Interviewer: Two sequences to begin with. The target is a DUF6415 family natural product biosynthesis protein from Streptomyces, possibly one domain of it: MLTAQLRGHVAAAAPDVETLALALPEEDVPRACALACVGEARQRFHQQPDDTLDARLALAQGLAHVVNALADHYENLGGGDRDGVSG
The starting binder is a 93-residue minibinder: QRLSLKDLLSFLAALERMLRFLQNGDQQTAAISYFRRRYRRAGIAVDSIPDSELRRKISRQLTSQRSIVLALIAAAAAADDDDDDDDDDDARQ

Structure prediction before any mutation:
Amino acid sequence: MLTAQLRGHVAAAAPDVETLALALPEEDVPRACALACVGEARQRFHQQPDDTLDARLALAQGLAHVVNALADHYENLGGGDRDGVSG
Amino acid sequence: QRLSLKDLLSFLAALERMLRFLQNGDQQTAAISYFRRRYRRAGIAVDSIPDSELRRKISRQLTSQRSIVLALIAAAAAADDDDDDDDDDDARQ
């Protein structure tokens, strides 16, 4: 339940963050941070945890972490920003 | 669905670039600032942690992730499914 919902968030956000990051120069620090986050999110998306409560909880916690991180990168790269400066 | 080799290689490149940034003085400060914001957004208290300590923690975490990604790349390369022109092949029995 929670894991499937979190995986859905990763699938929706990761491509958008990746697209925004790839528009930046190769040596850009925000770009590298965002792409590392996308990669981590995809790796955790595909994890198959042991059939124990502890392993499932650890996966859900890792997914939640990367979902929050993807949202931060999306906002930081201008994806959700409605700022009055850049319009 | 499985994480593609392309996705794994992209992740590896990003991890290696981040590790390099954490060693570069100008880029290090920017990278640390991004991670501080990530952790703050996640509710993790990092404001009192010195940059040098946080950098070491991040570097260790990224290095661990790199090791996992390399293992996944090796597994993905070995599992290349040109064994038998498969459409839903279970030839790995």
Which part of the target does it cover?

Designer: Mostly a helical surface. A small, greasy patch (A32, C33, L35, A36) lies among charged and polar residues: E18, R31, E40, R42, H46, H73 and D72. The acidic loop E26, E27, D28 sits at one edge. The binder covers this with helices 1 and 2, plus a little of helix 3. Structures and binding effects alike are predicted in silico; nothing here is measured.

Interviewer: First swap, Y34T on the binder's helix 2. True or false: it changes predicted binding very little?

Designer: False; binding is predicted to deteriorate badly, so the reference stays. Y34 packs against the target's P30, C33, H73 and N76. With T34 the model no longer settles on a convincing bound arrangement. Threonine is probably too small to replace the tyrosine's broad aromatic contact.

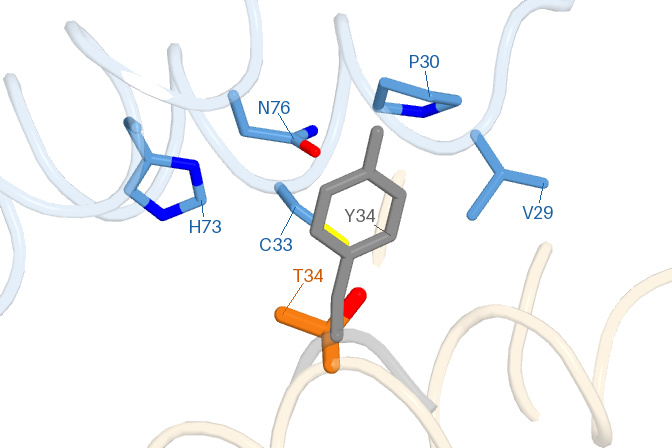
Y34T with target residues V29, P30, C33, H73 and N76; the old side chain is gray, the new one orange and the target blue. Here and below, any dashes link polar atoms that lie close in one sampled model; the text goes by what most predictions agree on, which may be fewer bonds.

Interviewer: Next, F11W on helix 1. Might this design be expected to bind more poorly?

Designer: No; it is predicted to bind better, and it becomes the reference. F11 packs on the target's A36, G39 and E40. W11 keeps all three, reaches Q43 and hydrogen-bonds to the backbone of A36, while the binder's R17 loses its packing on A32. The likely advantage is a larger aromatic surface that can also form a hydrogen bond.

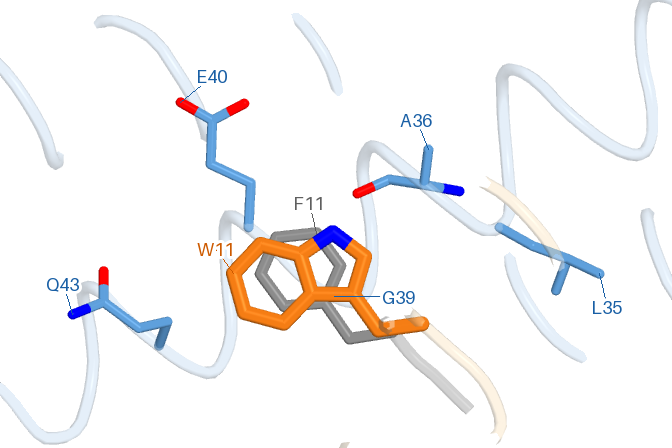
F11W beside target residues L35, A36, G39, E40 and Q43.

Interviewer: Then three swaps together: R2H in the N-terminal loop, R41K on helix 2 and D90F in the C-terminal tail. What is their impact on binding strength?

Designer: Predicted binding strength increases, and all three carry forward. The contacts don't explain why. H2 only grazes the target's H46, where R2 had no lasting contact. R41 packs on and pairs with D72, yet K41 makes only slight contact with D72 and E75. Position 90 touches nothing steadily before or after. The gain belongs to the set, not to any one swap.

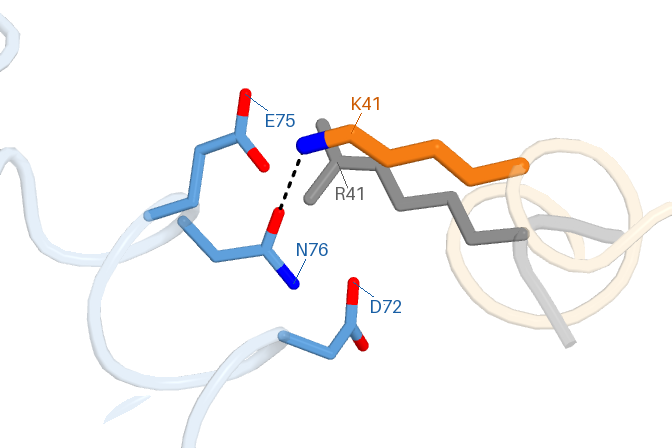
R41K beside target residues D72, E75 and N76.

Interviewer: Now F21P, on helix 1. True or false: predicted binding hardly changes?

Designer: False; a large loss is predicted, and the reference stays. F21 packs on the target's E27, D28 and V29, and P21 leaves no reliable predicted pose. The probable cause is the loss of a large aromatic side chain, in favor of a residue that also fits poorly within helices.

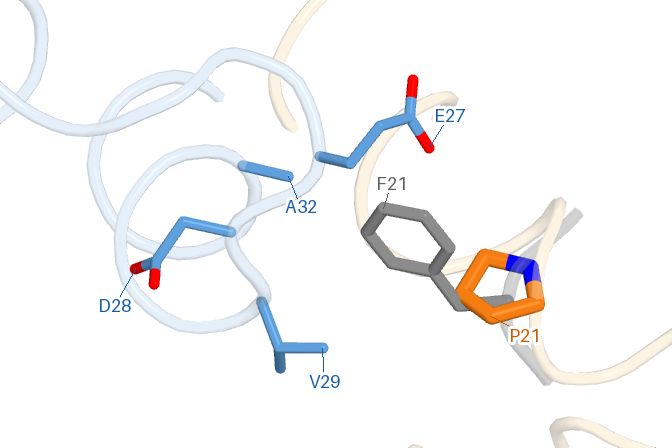
F21P with target residues E27, D28, V29 and A32.

Interviewer: R38L, on helix 2. Is poorer binding to be expected?

Designer: Yes, much poorer binding is predicted, so the swap is dropped. R38 forms a salt bridge with the target's D72, and packs on and hydrogen-bonds to H73. The L38 design has no dependable modelled complex. Leucine has no charge to offer an acidic partner, which probably matters here.

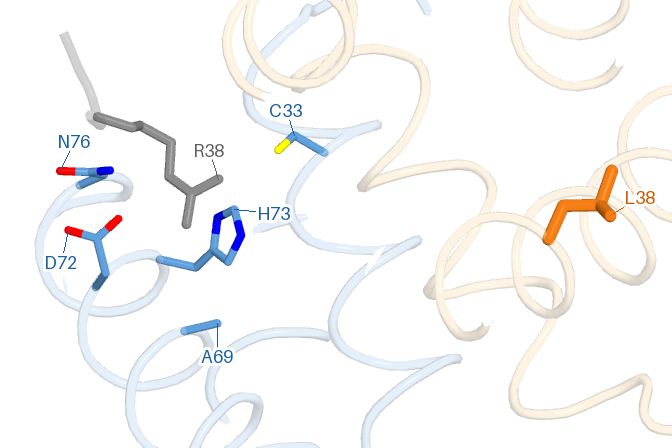
R38L with target residues C33, A69, D72, H73 and N76.

Interviewer: M18V, on helix 1. What does it do to binding strength?

Designer: It is predicted to increase, and V18 joins the reference. Both side chains pack on the target's A32 and C33, so the contacts alone don't account for the gain. Perhaps a smaller greasy side chain simply suits these small neighbors.

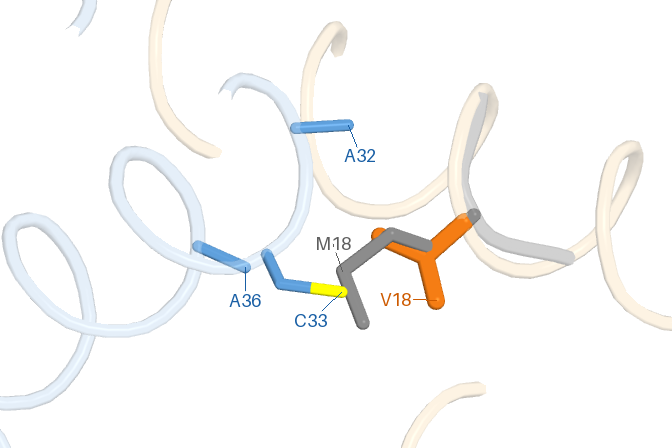
M18V beside target residues A32, C33 and A36.

Interviewer: A pair next: R17W on helix 1 and L72T on helix 3. True or false: little change in predicted binding?

Designer: False; binding is predicted to fall sharply, and the reference stays. R17 hydrogen-bonds to the backbone of the target's E26 and forms salt bridges with E26 and E27, despite sitting near the like-charged R31. W17 only brushes H65 and H73, and the whole pose shifts. L72's faint contact with Q43 also goes. Losing a positive charge beside an acidic loop is a plausible cause, but the two swaps can't be separated here.

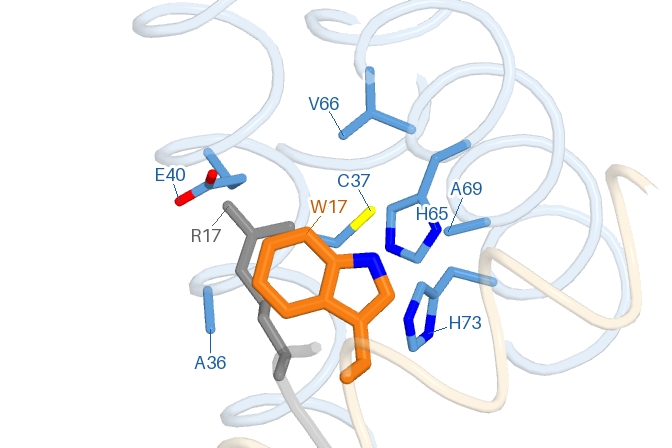
R17W with target residues A36, C37, E40, H65, V66, A69 and H73.

Interviewer: Another pair: F21Q on helix 1 and Q65R on helix 3. Might this design bind more poorly?

Designer: Yes, far more poorly by prediction, so neither swap is kept. F21 packs on the target's E27, D28, V29 and A32, while Q65 packs on and hydrogen-bonds to E40. With both changed, the predicted complex can't be trusted. Glutamine lacks phenylalanine's aromatic surface, which may contribute, but the pair leaves the blame unassigned.

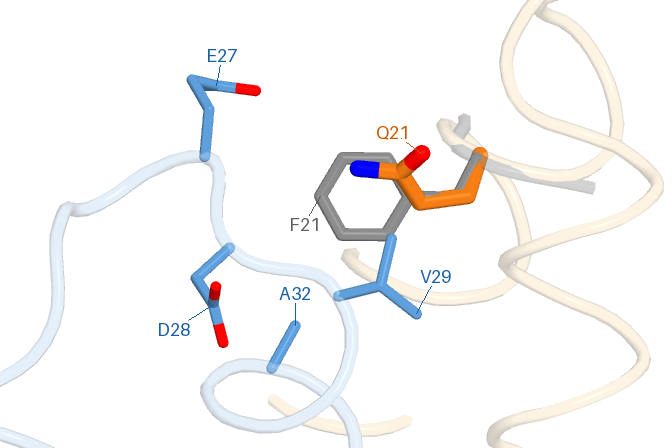
F21Q with target residues E27, D28, V29 and A32.

Interviewer: Three at once: F35T on helix 2, with Q65M and L72M on helix 3. What is the impact on binding strength?

Designer: It is predicted to decrease greatly, and the reference stands. F35 lightly touches the target's C33, Q65 packs on and hydrogen-bonds to E40, and L72 grazes Q43. After the swaps no credible placement emerges. Methionine can't match glutamine's polar contact with E40, one possible factor among three changes.

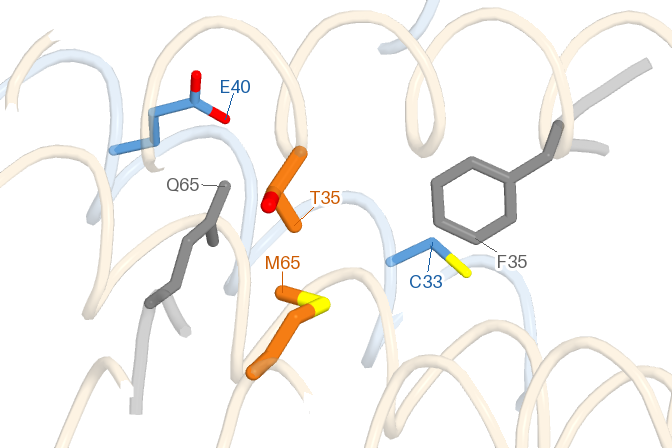
Q65M and F35T with target residues C33 and E40.

Interviewer: R38L again, now on the improved reference. True or false: it makes little difference this time?

Designer: False; binding is again predicted to deteriorate strongly, and R38 stays. In this reference R38 pairs with the target's E40, hydrogen-bonds to H65 and packs on A69. L38 again gives no usable pose. The arginine's partners differ from before, but an acidic one is present both times, and leucine can't pair with it.

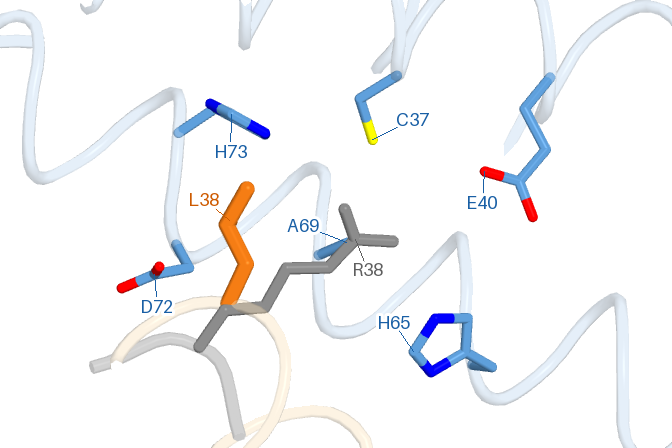
R38L with target residues C37, E40, H65, A69, D72 and H73.

Interviewer: Q1S at the N-terminus with S10Q on helix 1. Is weaker binding expected?

Designer: No; stronger binding is predicted, and both swaps carry forward. S10 only grazes the target's E18, whereas Q10 hydrogen-bonds to E18 and packs on L35. Meanwhile Q1's backbone hydrogen bond to H46 gives way to a slight touch from S1. The longer, polar Q10 is the likelier source of the gain, though the swaps arrive together.

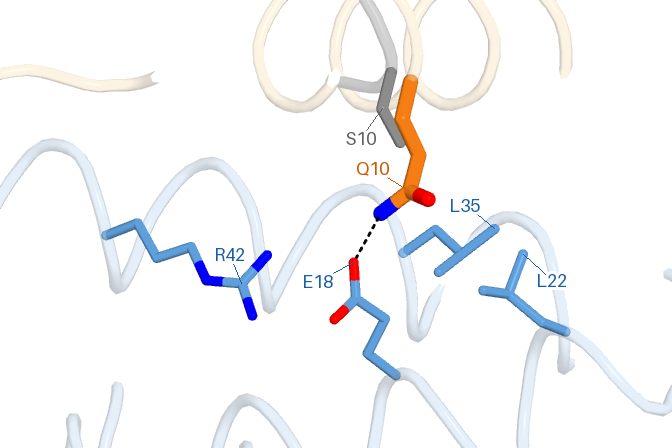
S10Q beside target residues E18, L22, L35 and R42.

Interviewer: Q27R and R37Q, both on helix 2. What happens to binding strength?

Designer: It is predicted to be essentially unaffected, so the reference is retained. R27 keeps Q27's packing on the target's V29 and adds a hydrogen bond to the backbone of E27. R37 gives up its packing and salt bridge with D72, while Q37 hydrogen-bonds to N76. Elsewhere, Y34 gains contacts with P30 and N76, but R38 loses E40 and A69, and A30 loses V29. Gains and losses probably offset one another.

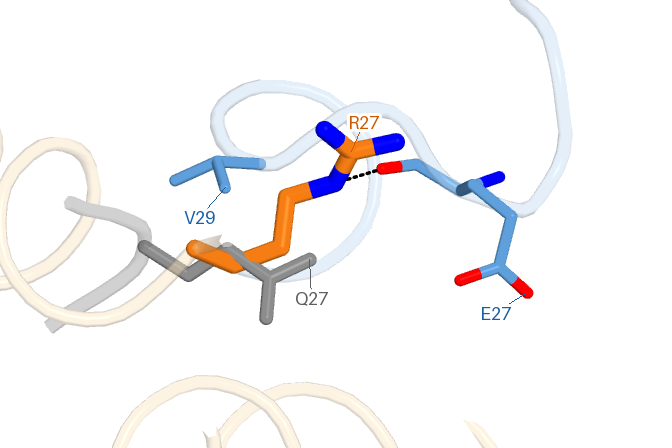
Q27R beside target residues E27 and V29.

Interviewer: R17V, on its own. True or false: predicted binding stays about level?

Designer: False; a severe loss is predicted, and R17 remains. It packs on the target's E26, hydrogen-bonds to that residue's backbone and pairs with both E26 and E27. V17 yields no believable complex. As with tryptophan, the positive charge facing the acidic loop is gone, and here no second swap clouds the result.

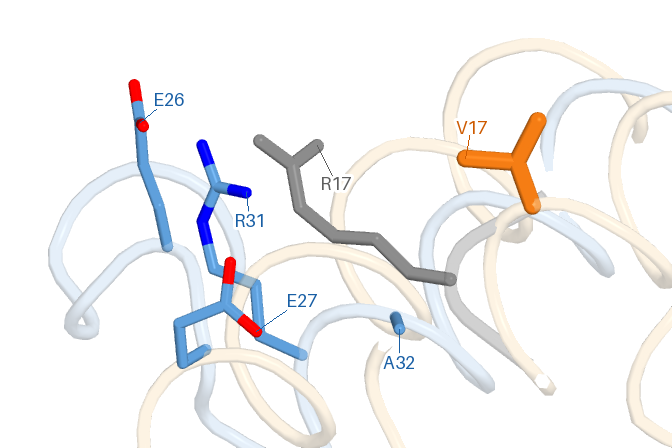
R17V with target residues E26, E27, R31 and A32.

Interviewer: A14E, on helix 1. Might it bind more poorly?

Designer: Yes, poorer binding is predicted, and A14 stays. Both side chains pack on the target's L35 and A36, and E14 even gains a salt bridge with R31. However, D7 loses its salt bridge with R42, and Q10 its hydrogen bond to E18. Those losses probably outweigh the new charge pair.

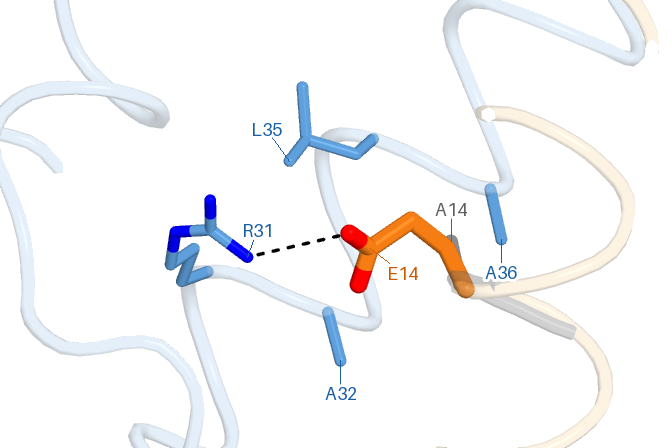
A14E beside target residues R31, A32, L35 and A36.

Interviewer: R20Y, also on helix 1. How does it affect binding strength?

Designer: Hardly at all, by prediction, and the reference is kept. R20's salt bridge with the target's E27 disappears, Y20 finds no steady contact, and R17 loses its own pairing with E27. R17 still has E26 nearby, so the E27 pairings may be partly dispensable.

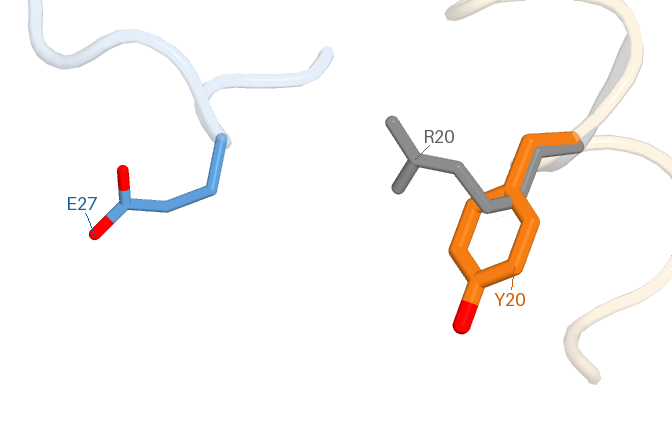
R20Y beside target residue E27.

Interviewer: Last, S1H at the N-terminus. True or false: binding barely changes?

Designer: False; binding is predicted to deteriorate, so S1 stays. S1 merely touches the target's H46, while H1 makes a backbone hydrogen bond to it. That looks like a gain, so the contacts don't explain the result.

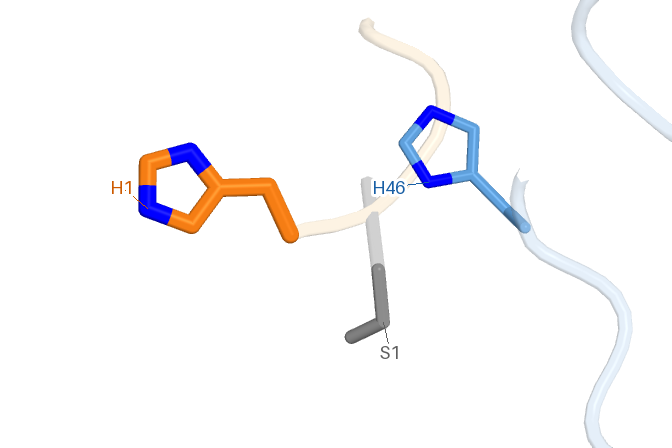
S1H beside target residue H46.

Interviewer: So which design finishes as the reference?

Designer: The one carrying Q1S, R2H, S10Q, F11W, M18V, R41K and D90F, predicted to bind far better than the start: SHLSLKDLLQWLAALERVLRFLQNGDQQTAAISYFRRRYRKAGIAVDSIPDSELRRKISRQLTSQRSIVLALIAAAAAADDDDDDDDDDFARQ

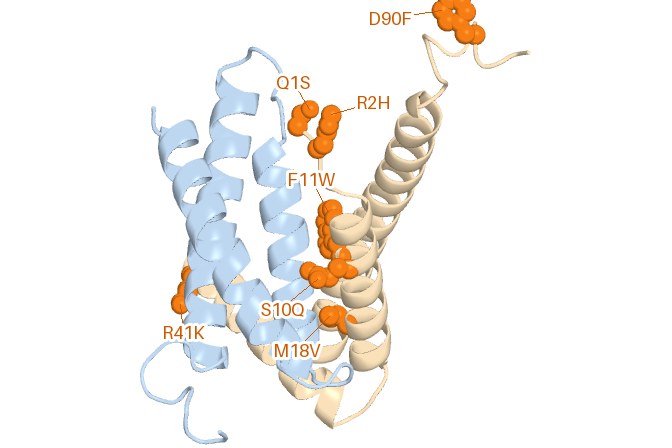
The whole final complex, with the target pale blue, the binder pale orange and the side chains that differ from the start as orange spheres.

Interviewer: What does this target want from a binder?

Designer: The predictions favor greasy contacts in the middle and positive charge around them. On helix 1, position 11 favors tryptophan over phenylalanine against A36, G39, E40 and Q43. Position 18 favors valine over methionine against A32 and C33, and position 14 favors small alanine over glutamate. F21 should stay a large aromatic: proline fails alone, and glutamine fails alongside another swap.

On helix 2, Y34 looks essential beside C33 and H73, at least compared with threonine. R38 needs its positive charge near E40 and D72, since leucine fails twice. R17 needs its charge at the acidic loop, whereas R20 tolerates tyrosine.

Some lessons are looser. Glutamine at position 10 looks useful for reaching E18 and L35, but it arrives with Q1S. Keeping Q65 near E40 seems prudent, though it is only ever changed in company. Avoid stripping charge from R17 or R38, shrinking Y34, or putting a charge at position 14. And don't judge a swap by one new contact: A14E and S1H each gain one, yet both are predicted to bind worse.